# Side-chain swaps in a minibinder against a peptidase

The target is a peptidase, or possibly one domain of it.

Target sequence: MYHPWREARKRSHLWIELVELPDDHRGCIRGNRVIISVDDPQSTRRCTLTHELVHDERRIFPADRVLRAREELRVERIAARRLIALERLVDALVWTRRTEEVAEELWVDVPMLVTLVQSLTDEERAWIDEQLHERGVA

Starting minibinder sequence: PPEPTLADLIEALEELREELARQSKAHREHARQIAPLIELMKEFHGRVGERPGATYDELMEEFFELGLEDNQYEFVFFAEQAMREKARRQ

Here is the predicted structure of the unmutated complex.
């Protein structure tokens, strides 16, 4: 299982703070400082931290607005794939089809779950459907 | 600065718990959530001691093999960050 706080301790150059942020701001990375909203629930903080750790690894900060948006999407997709193993997604779907309950089971927030699901290829969707069928759910 | 020890981490976790308990009503729940982690670390420390050949990082990897809850990893991170800051100021 991926543990973003365990991964963060390996990054001795980072300083991480939980701070009050404006509404709808989850966090950011500036240089070697990571800022995460103190008011967010644990599952959201896990997602935010993972997103910022991916930024730390990639170090791609385009000046162009369009390229920044594309990089943000790529970072979020990488984070989603770290946080959500497809096998664990199948396990959660055996239990429930309610989106909020799936996200809770996976210890992620709903936006991260949506990002993962929207990124699935046709092959991955077929594999998931096959796994659910084998478990007598679909 | 001297190499950190498991005893230093236990102290840092206890200080974090006390600080959270002092702050606000919302943070008192976080302070209660740290207590099981402190108990687990004390039990682990008692079993392994401060082994003369083992580094802090090696002991922490063994500790993590016990299977922590995700909020416990978060508490470990902030306790270790506080330890590093305290050492830097000395």
């Amino acid at each position: 299982m991926y543990h973003p706080w365990r991964e963060a301790r390996k990054r001795s150059h980072l300083w991480i703070e939980l701070v009050e942020l404006p509404d709808d701001h989850r966090g950011c990375i500036r240089g070697n400082r990571v800022i995460i909203s103190v008011d967010d629930p644990q599952s959201t903080r896990r997602c935010t931290l993972t997103h910022e750790l991916v930024h730390d690894e990639r170090r791609i900060f385009p000046a162009d607005r369009v390229l920044r948006a594309r990089e943000e999407l790529r970072v979020e997709r990488i984070a989603a794939r770290r946080l959500i193993a497809l096998e664990r997604l199948v396990d959660a779907l055996v239990w429930t089809r309610r989106t909020e309950e799936v996200a809770e089971e996976l210890w992620v927030d709903v936006p991260m779950l949506v990002t993962l699901v929207q990124s699935l290829t046709d092959e991955e969707r077929a594999w998931i459907d096959e796994q659910l069928h084998e478990r007598g759910v679909a | 600065p001297p190499e950190p020890t498991l005893a230093d981490l236990i102290e840092a976790l206890e200080e974090l718990r006390e600080e959270l308990a002092r702050q606000s009503k919302a943070h008192r729940e976080h302070a209660r959530q740290i207590a099981p982690l402190i108990e687990l670390m004390k039990e682990f420390h008692g079993r392994v001691g401060e082994r003369p050949g083992a580094t802090y990082d090696e002991l922490m990897e063994e500790f993590f093999e016990l299977g922590l809850e995700d909020n416990q990893y978060e508490f470990v991170f902030f306790a270790e960050q506080a330890m590093r800051e305290k050492a830097r100021r000395q």

All structures and binding outcomes described here are computed predictions, and none comes from a measurement.

## 1. Position 81

The first variant swaps the binder's Q to V at position 81, and computed binding stays about level. Q81 rests against target W15 and hydrogen-bonds to the backbone of target I16, whereas valine keeps no lasting contact. Binder D70 and E85 also lose contacts, while N71 gains one with target W107. The glutamine's interactions appear dispensable, and the starting design remains the baseline.

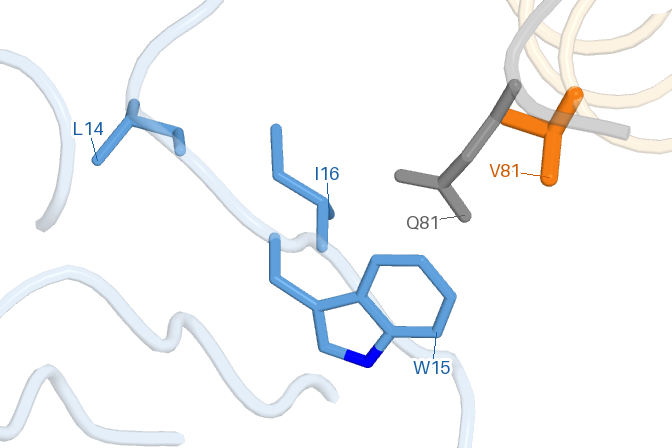
Q to V at position 81 near target L14, W15 and I16, with the old side chain gray, the new one orange and target residues blue. These views use one predicted model apiece and draw its polar contacts as dashes; the discussion ignores those that don't recur across predictions.

## 2. Positions 73 and 80

Swapping Y to K at position 73 and E to D at position 80 is predicted to impair binding. Y73 lies against target H3 and R6; lysine hydrogen-bonds to H3 and meets target W5, but leaves R6. D80 preserves the salt bridge to target R9. A positive charge may be unwelcome near these arginines, though the pair does not isolate a cause. Neither swap is kept.

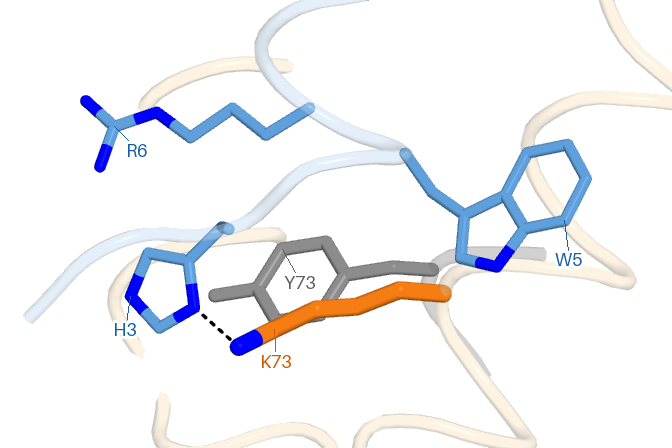
Y to K at position 73, with target H3, W5 and R6.

## 3. Positions 74 and 78

With E to W at position 74 and F to V at position 78, the variant ranks far worse and is dropped. In the baseline, E74 touches target W5 and pairs with target R45, while F78 covers target W5, I16 and L18. The variant cannot be placed reliably on the target. Crowding by tryptophan and lost nonpolar coverage with valine are both plausible reasons.

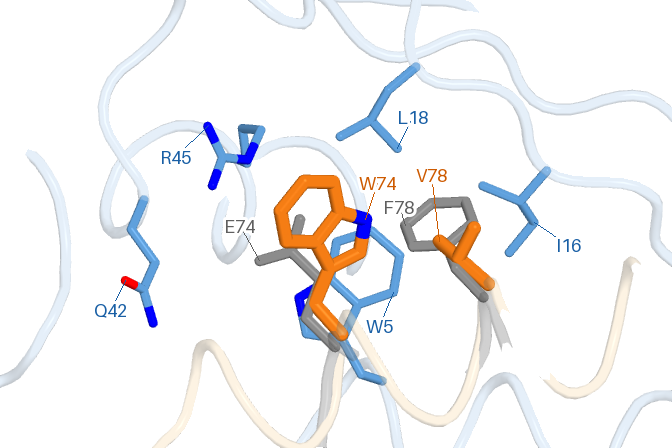
E to W at position 74 and F to V at position 78, with target W5, I16, L18, Q42 and R45.

## 4. Positions 71 and 74

This variant swaps N to T at position 71 and E to M at position 74, and computed binding goes up. N71 sits against target Q42, which threonine only grazes. M74 gives up the salt bridge to target R45 but lies along that residue and target W5 and L18. A flexible nonpolar chain may suit this largely greasy patch better than a carboxylate, although either swap could contribute. Both enter the baseline.

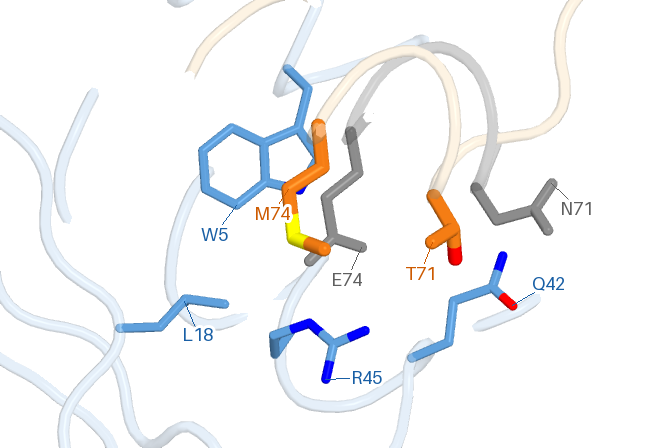
E to M at position 74 and N to T at position 71, with target W5, L18, Q42 and R45.

## 5. Positions 64 and 80

Changing F to Q at position 64 and E to R at position 80 is expected to give a much weaker binder. F64 lies against target R6 and R9, and E80 forms a salt bridge with R9. With no dependable arrangement for the variant, the cause is an inference: it removes a nonpolar surface and puts a positive charge beside an arginine. The baseline stands.

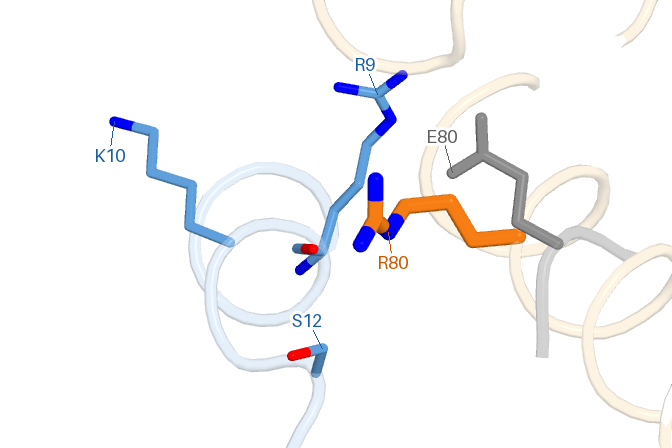
E to R at position 80, overlaid on the baseline's pose, with target R9, K10 and S12.

## 6. Position 80

On its own, E to D at position 80 ranks about the same and is not adopted. The shorter acid still pairs with target R9, and added contacts from binder D57, M60 and E65 bring no clear benefit. This points toward K73 as the problem in variant 2, although the baseline has since changed.

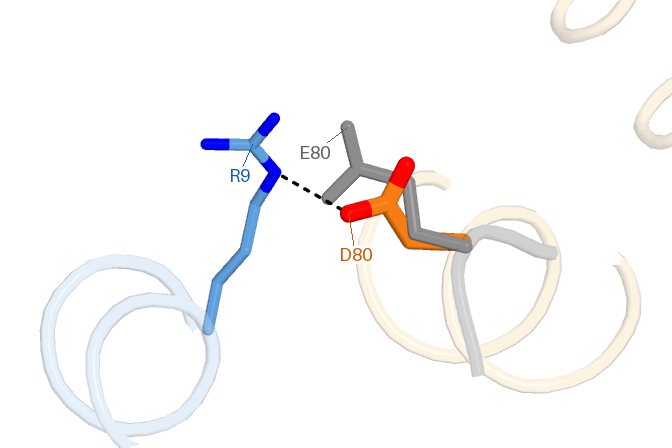
E to D at position 80, beside target R9.

## 7. Positions 70 and 85

Together, D to V at position 70 and E to I at position 85 are predicted to diminish binding sharply. D70 touches target Q42 and forms a salt bridge with target R46, while E85 rests on target W15. No trustworthy complex emerges for the variant. The lost charge pair may matter, as may placing two beta-branched residues, which helices tend to disfavor, in binder helix 4. Both swaps are discarded.

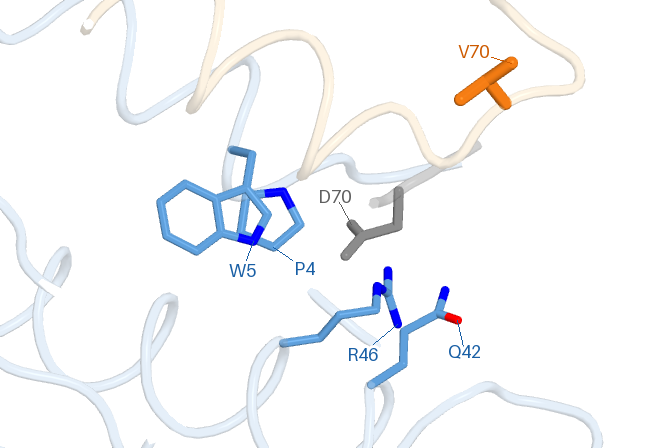
D to V at position 70, overlaid on the baseline's pose, with target P4, W5, Q42 and R46.

## 8. Positions 60 and 65

Swapping M to V at position 60 and E to D at position 65 is predicted to improve binding. V60 settles against target R9, which methionine only brushes, and D65 makes a salt bridge to target R6 that E65 lacks. Binder D57 and E61 also gain bridges to R9. Closer enclosure of the arginines may help, but similar gains leave variant 6 level, so contacts are an incomplete explanation. Both swaps carry forward.

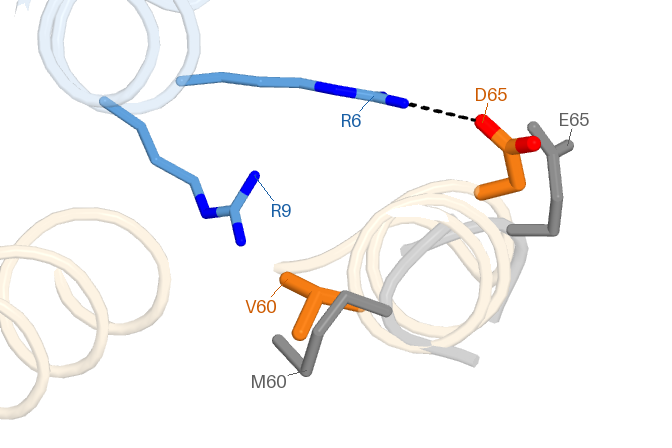
M to V at position 60 and E to D at position 65, with target R6 and R9.

## 9. Position 65

After a swap of D to S at position 65, computed binding hardly moves. Serine loses the salt bridge to target R6 and makes no stable contact in its place. That bridge is therefore unlikely to account for the previous gain by itself. The baseline keeps D65.

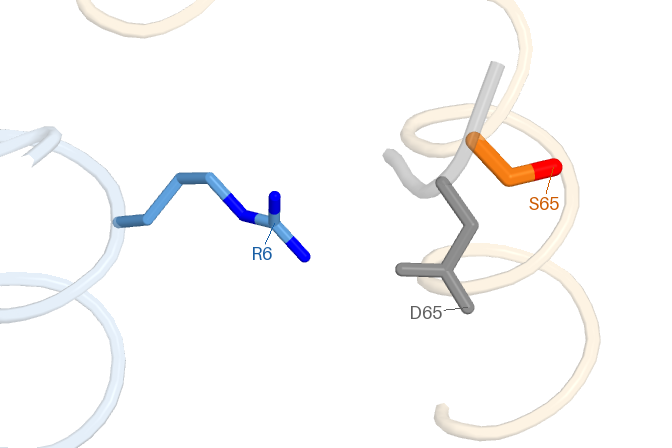
D to S at position 65, near target R6.

## 10. Positions 64 and 73

The variant with F to L at position 64 and Y to L at position 73 ranks alongside the baseline. L64 still meets target R6 and R9, and L73 keeps target H3 and R6 while adding W5. Nonpolar bulk seems able to stand in for the aromatic rings, although new hydrogen bonds from binder H30, D70 and T71 could mask a cost. The baseline is unchanged.

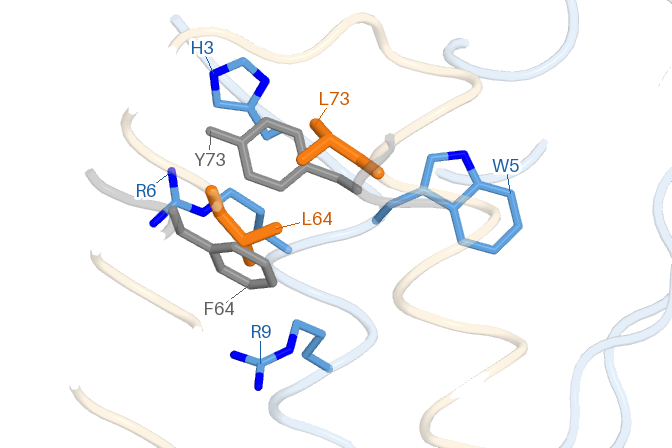
Y to L at position 73 and F to L at position 64, with target H3, W5, R6 and R9.

## 11. Positions 61 and 68

Swapping E to D at position 61 and L to Q at position 68 has little predicted effect. D61 holds the salt bridge to target R6 but loses the one to R9. In a binder loop, Q68 gives up leucine's faint contact with target H3. Neither lost interaction looks essential, and neither swap is retained.

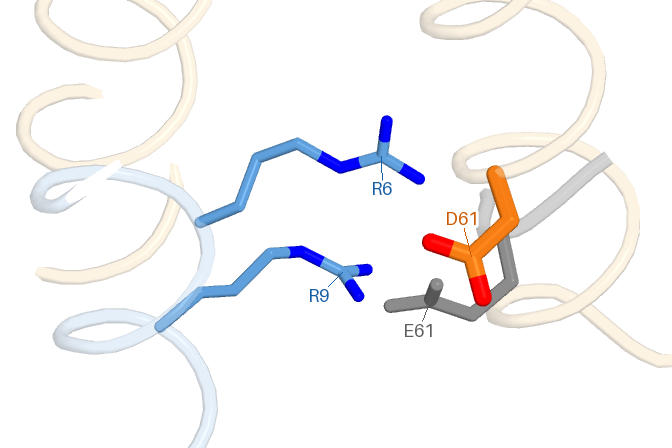
E to D at position 61, with target R6 and R9.

## 12. Positions 74 and 85

With M to V at position 74 and E to W at position 85, computed binding goes down steeply. M74 spans target W5, L18 and R45, and E85 touches target W15; the variant's placement is too uncertain to assign new contacts. Valine may be too short for the patch, or tryptophan too large beside W15. The baseline stays as it is.

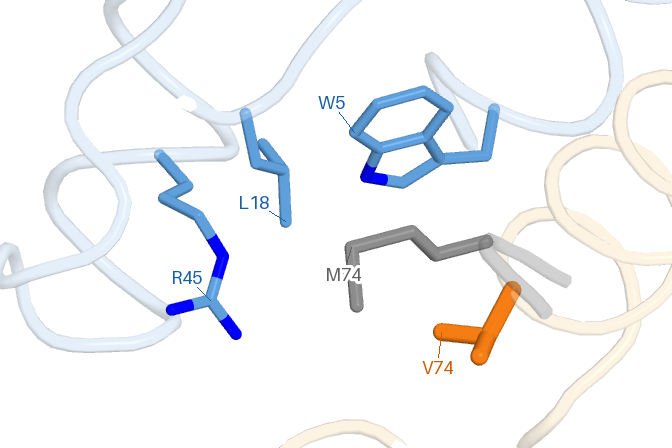
M to V at position 74, overlaid on the baseline's pose, with target W5, L18 and R45.

## 13. Positions 61 and 73

Combining E to Y at position 61 with Y to T at position 73 ranks far worse. Y61 loses the salt bridges to target R6 and R9, and the small T73 trades target H3 for W5 while keeping R6. The binder shifts, taking its D57 and V60 off target R9 and its H27 off target V38. Either swap could drive the movement, and both are rejected.

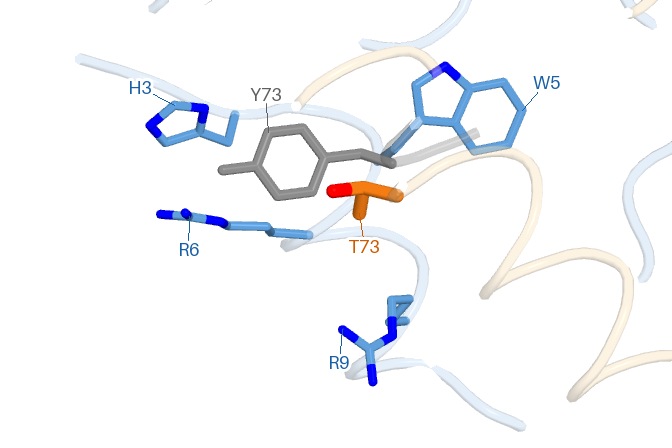
Y to T at position 73, with target H3, W5, R6 and R9.

## 14. Position 65

A swap of D to P at position 65 is predicted to impair binding. The bridge to target R6 disappears, but serine loses it too without penalty. The likelier cause is the backbone: proline lacks an amide hydrogen and may distort binder helix 3. D65 stays.

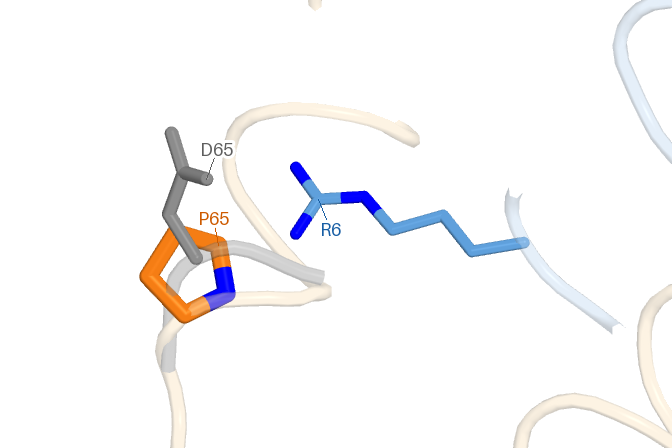
D to P at position 65, near target R6.

## 15. Position 80

The variant carrying E to Q at position 80 is expected to be a weaker binder. Glutamine still lies against target R9, but a hydrogen bond replaces the salt bridge. Since the shorter aspartate is tolerated and the similarly sized amide is not, negative charge appears to matter more than length. The baseline retains E80.

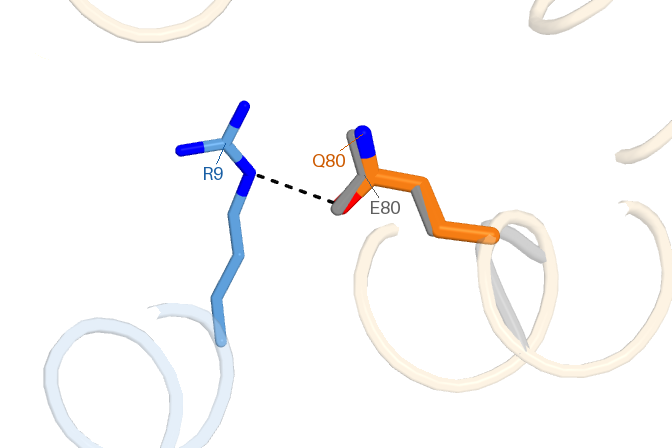
E to Q at position 80, beside target R9.

## 16. Position 61

Swapping E to R at position 61 leaves computed binding essentially unchanged. The salt bridges to target R6 and R9 give way to glancing contact, so this acid seems much less important than E80. The result also suggests that losing these bridges does not alone explain variant 13. The swap is not carried forward.

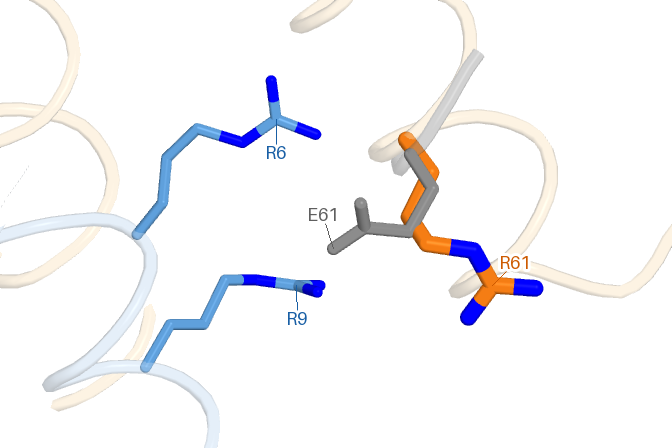
E to R at position 61, with target R6 and R9.

## 17. Position 20

A swap of L to W at position 20 is predicted to boost binding. Leucine, in binder helix 1, has no persistent contact with the target, whereas the larger tryptophan reaches target L18. It plausibly extends the nonpolar cover that binder M74 and F78 give that residue. Binder S24, A26 and F78 also gain contacts with target E20, D39 and E17, respectively. W20 joins the baseline.

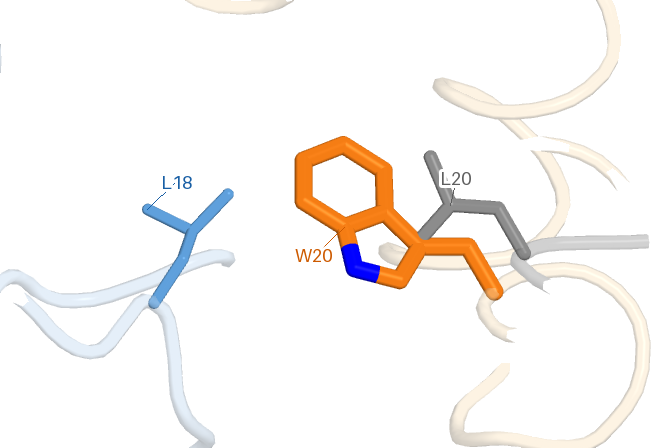
L to W at position 20, beside target L18.

## 18. Position 81

With Q to M at position 81, the ranking holds about steady. Methionine loses the hydrogen bond to the backbone of target I16 but lies against both that residue and target W15. As in variant 1, the bond appears optional. Q81 remains.

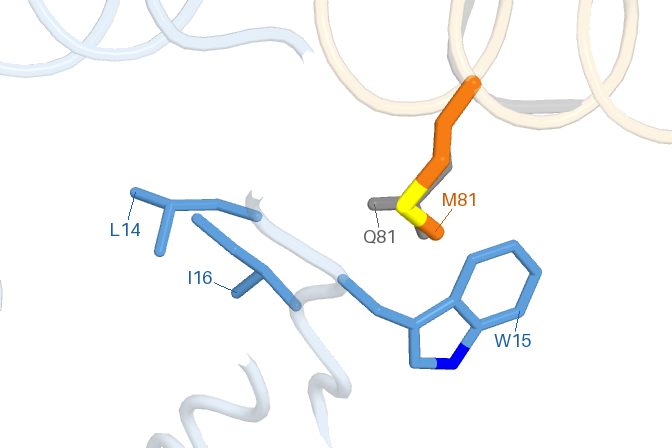
Q to M at position 81, with target L14, W15 and I16.

## What the predictions favor

The best design overall is variant 17, which ranks far better than the start and has a confidently predicted interface. It differs from the start by carrying W20, V60, D65, T71 and M74.

Final sequence: PPEPTLADLIEALEELREEWARQSKAHREHARQIAPLIELMKEFHGRVGERPGATYDELVEEFFDLGLEDTQYMFVFFAEQAMREKARRQ

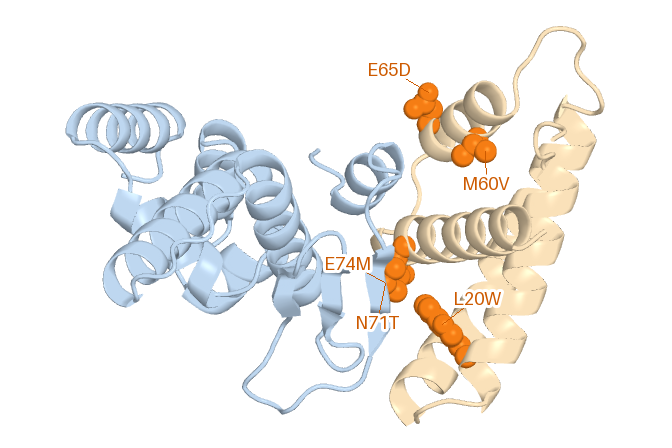
The final complex, with the target pale blue, the binder pale orange and side chains that differ from the start as orange spheres.

The predictions favor generous nonpolar coverage of target W5, I16 and L18. Binder M74, F77 and F78 supply it from helix 4, and W20 extends it from helix 1. Of these, only W20 has its benefit isolated by a single swap, and F77 is never varied.

Around target R6 and R9, they favor an acid at binder position 80, either E or D, with nonpolar side chains at 60, 64 and 73. Leucines serve about as well as the rings at 64 and 73. The salt bridges from binder positions 61 and 65 and the hydrogen bond from 81 can each be lost at little computed cost.

The clearest things to avoid are neutralizing binder position 80 and placing proline at 65. Paired swaps give less certain warnings against glutamine at 64, lysine or threonine at 73, tryptophan or valine at 74, valine at 70 or 78, and bulky nonpolar residues at 85.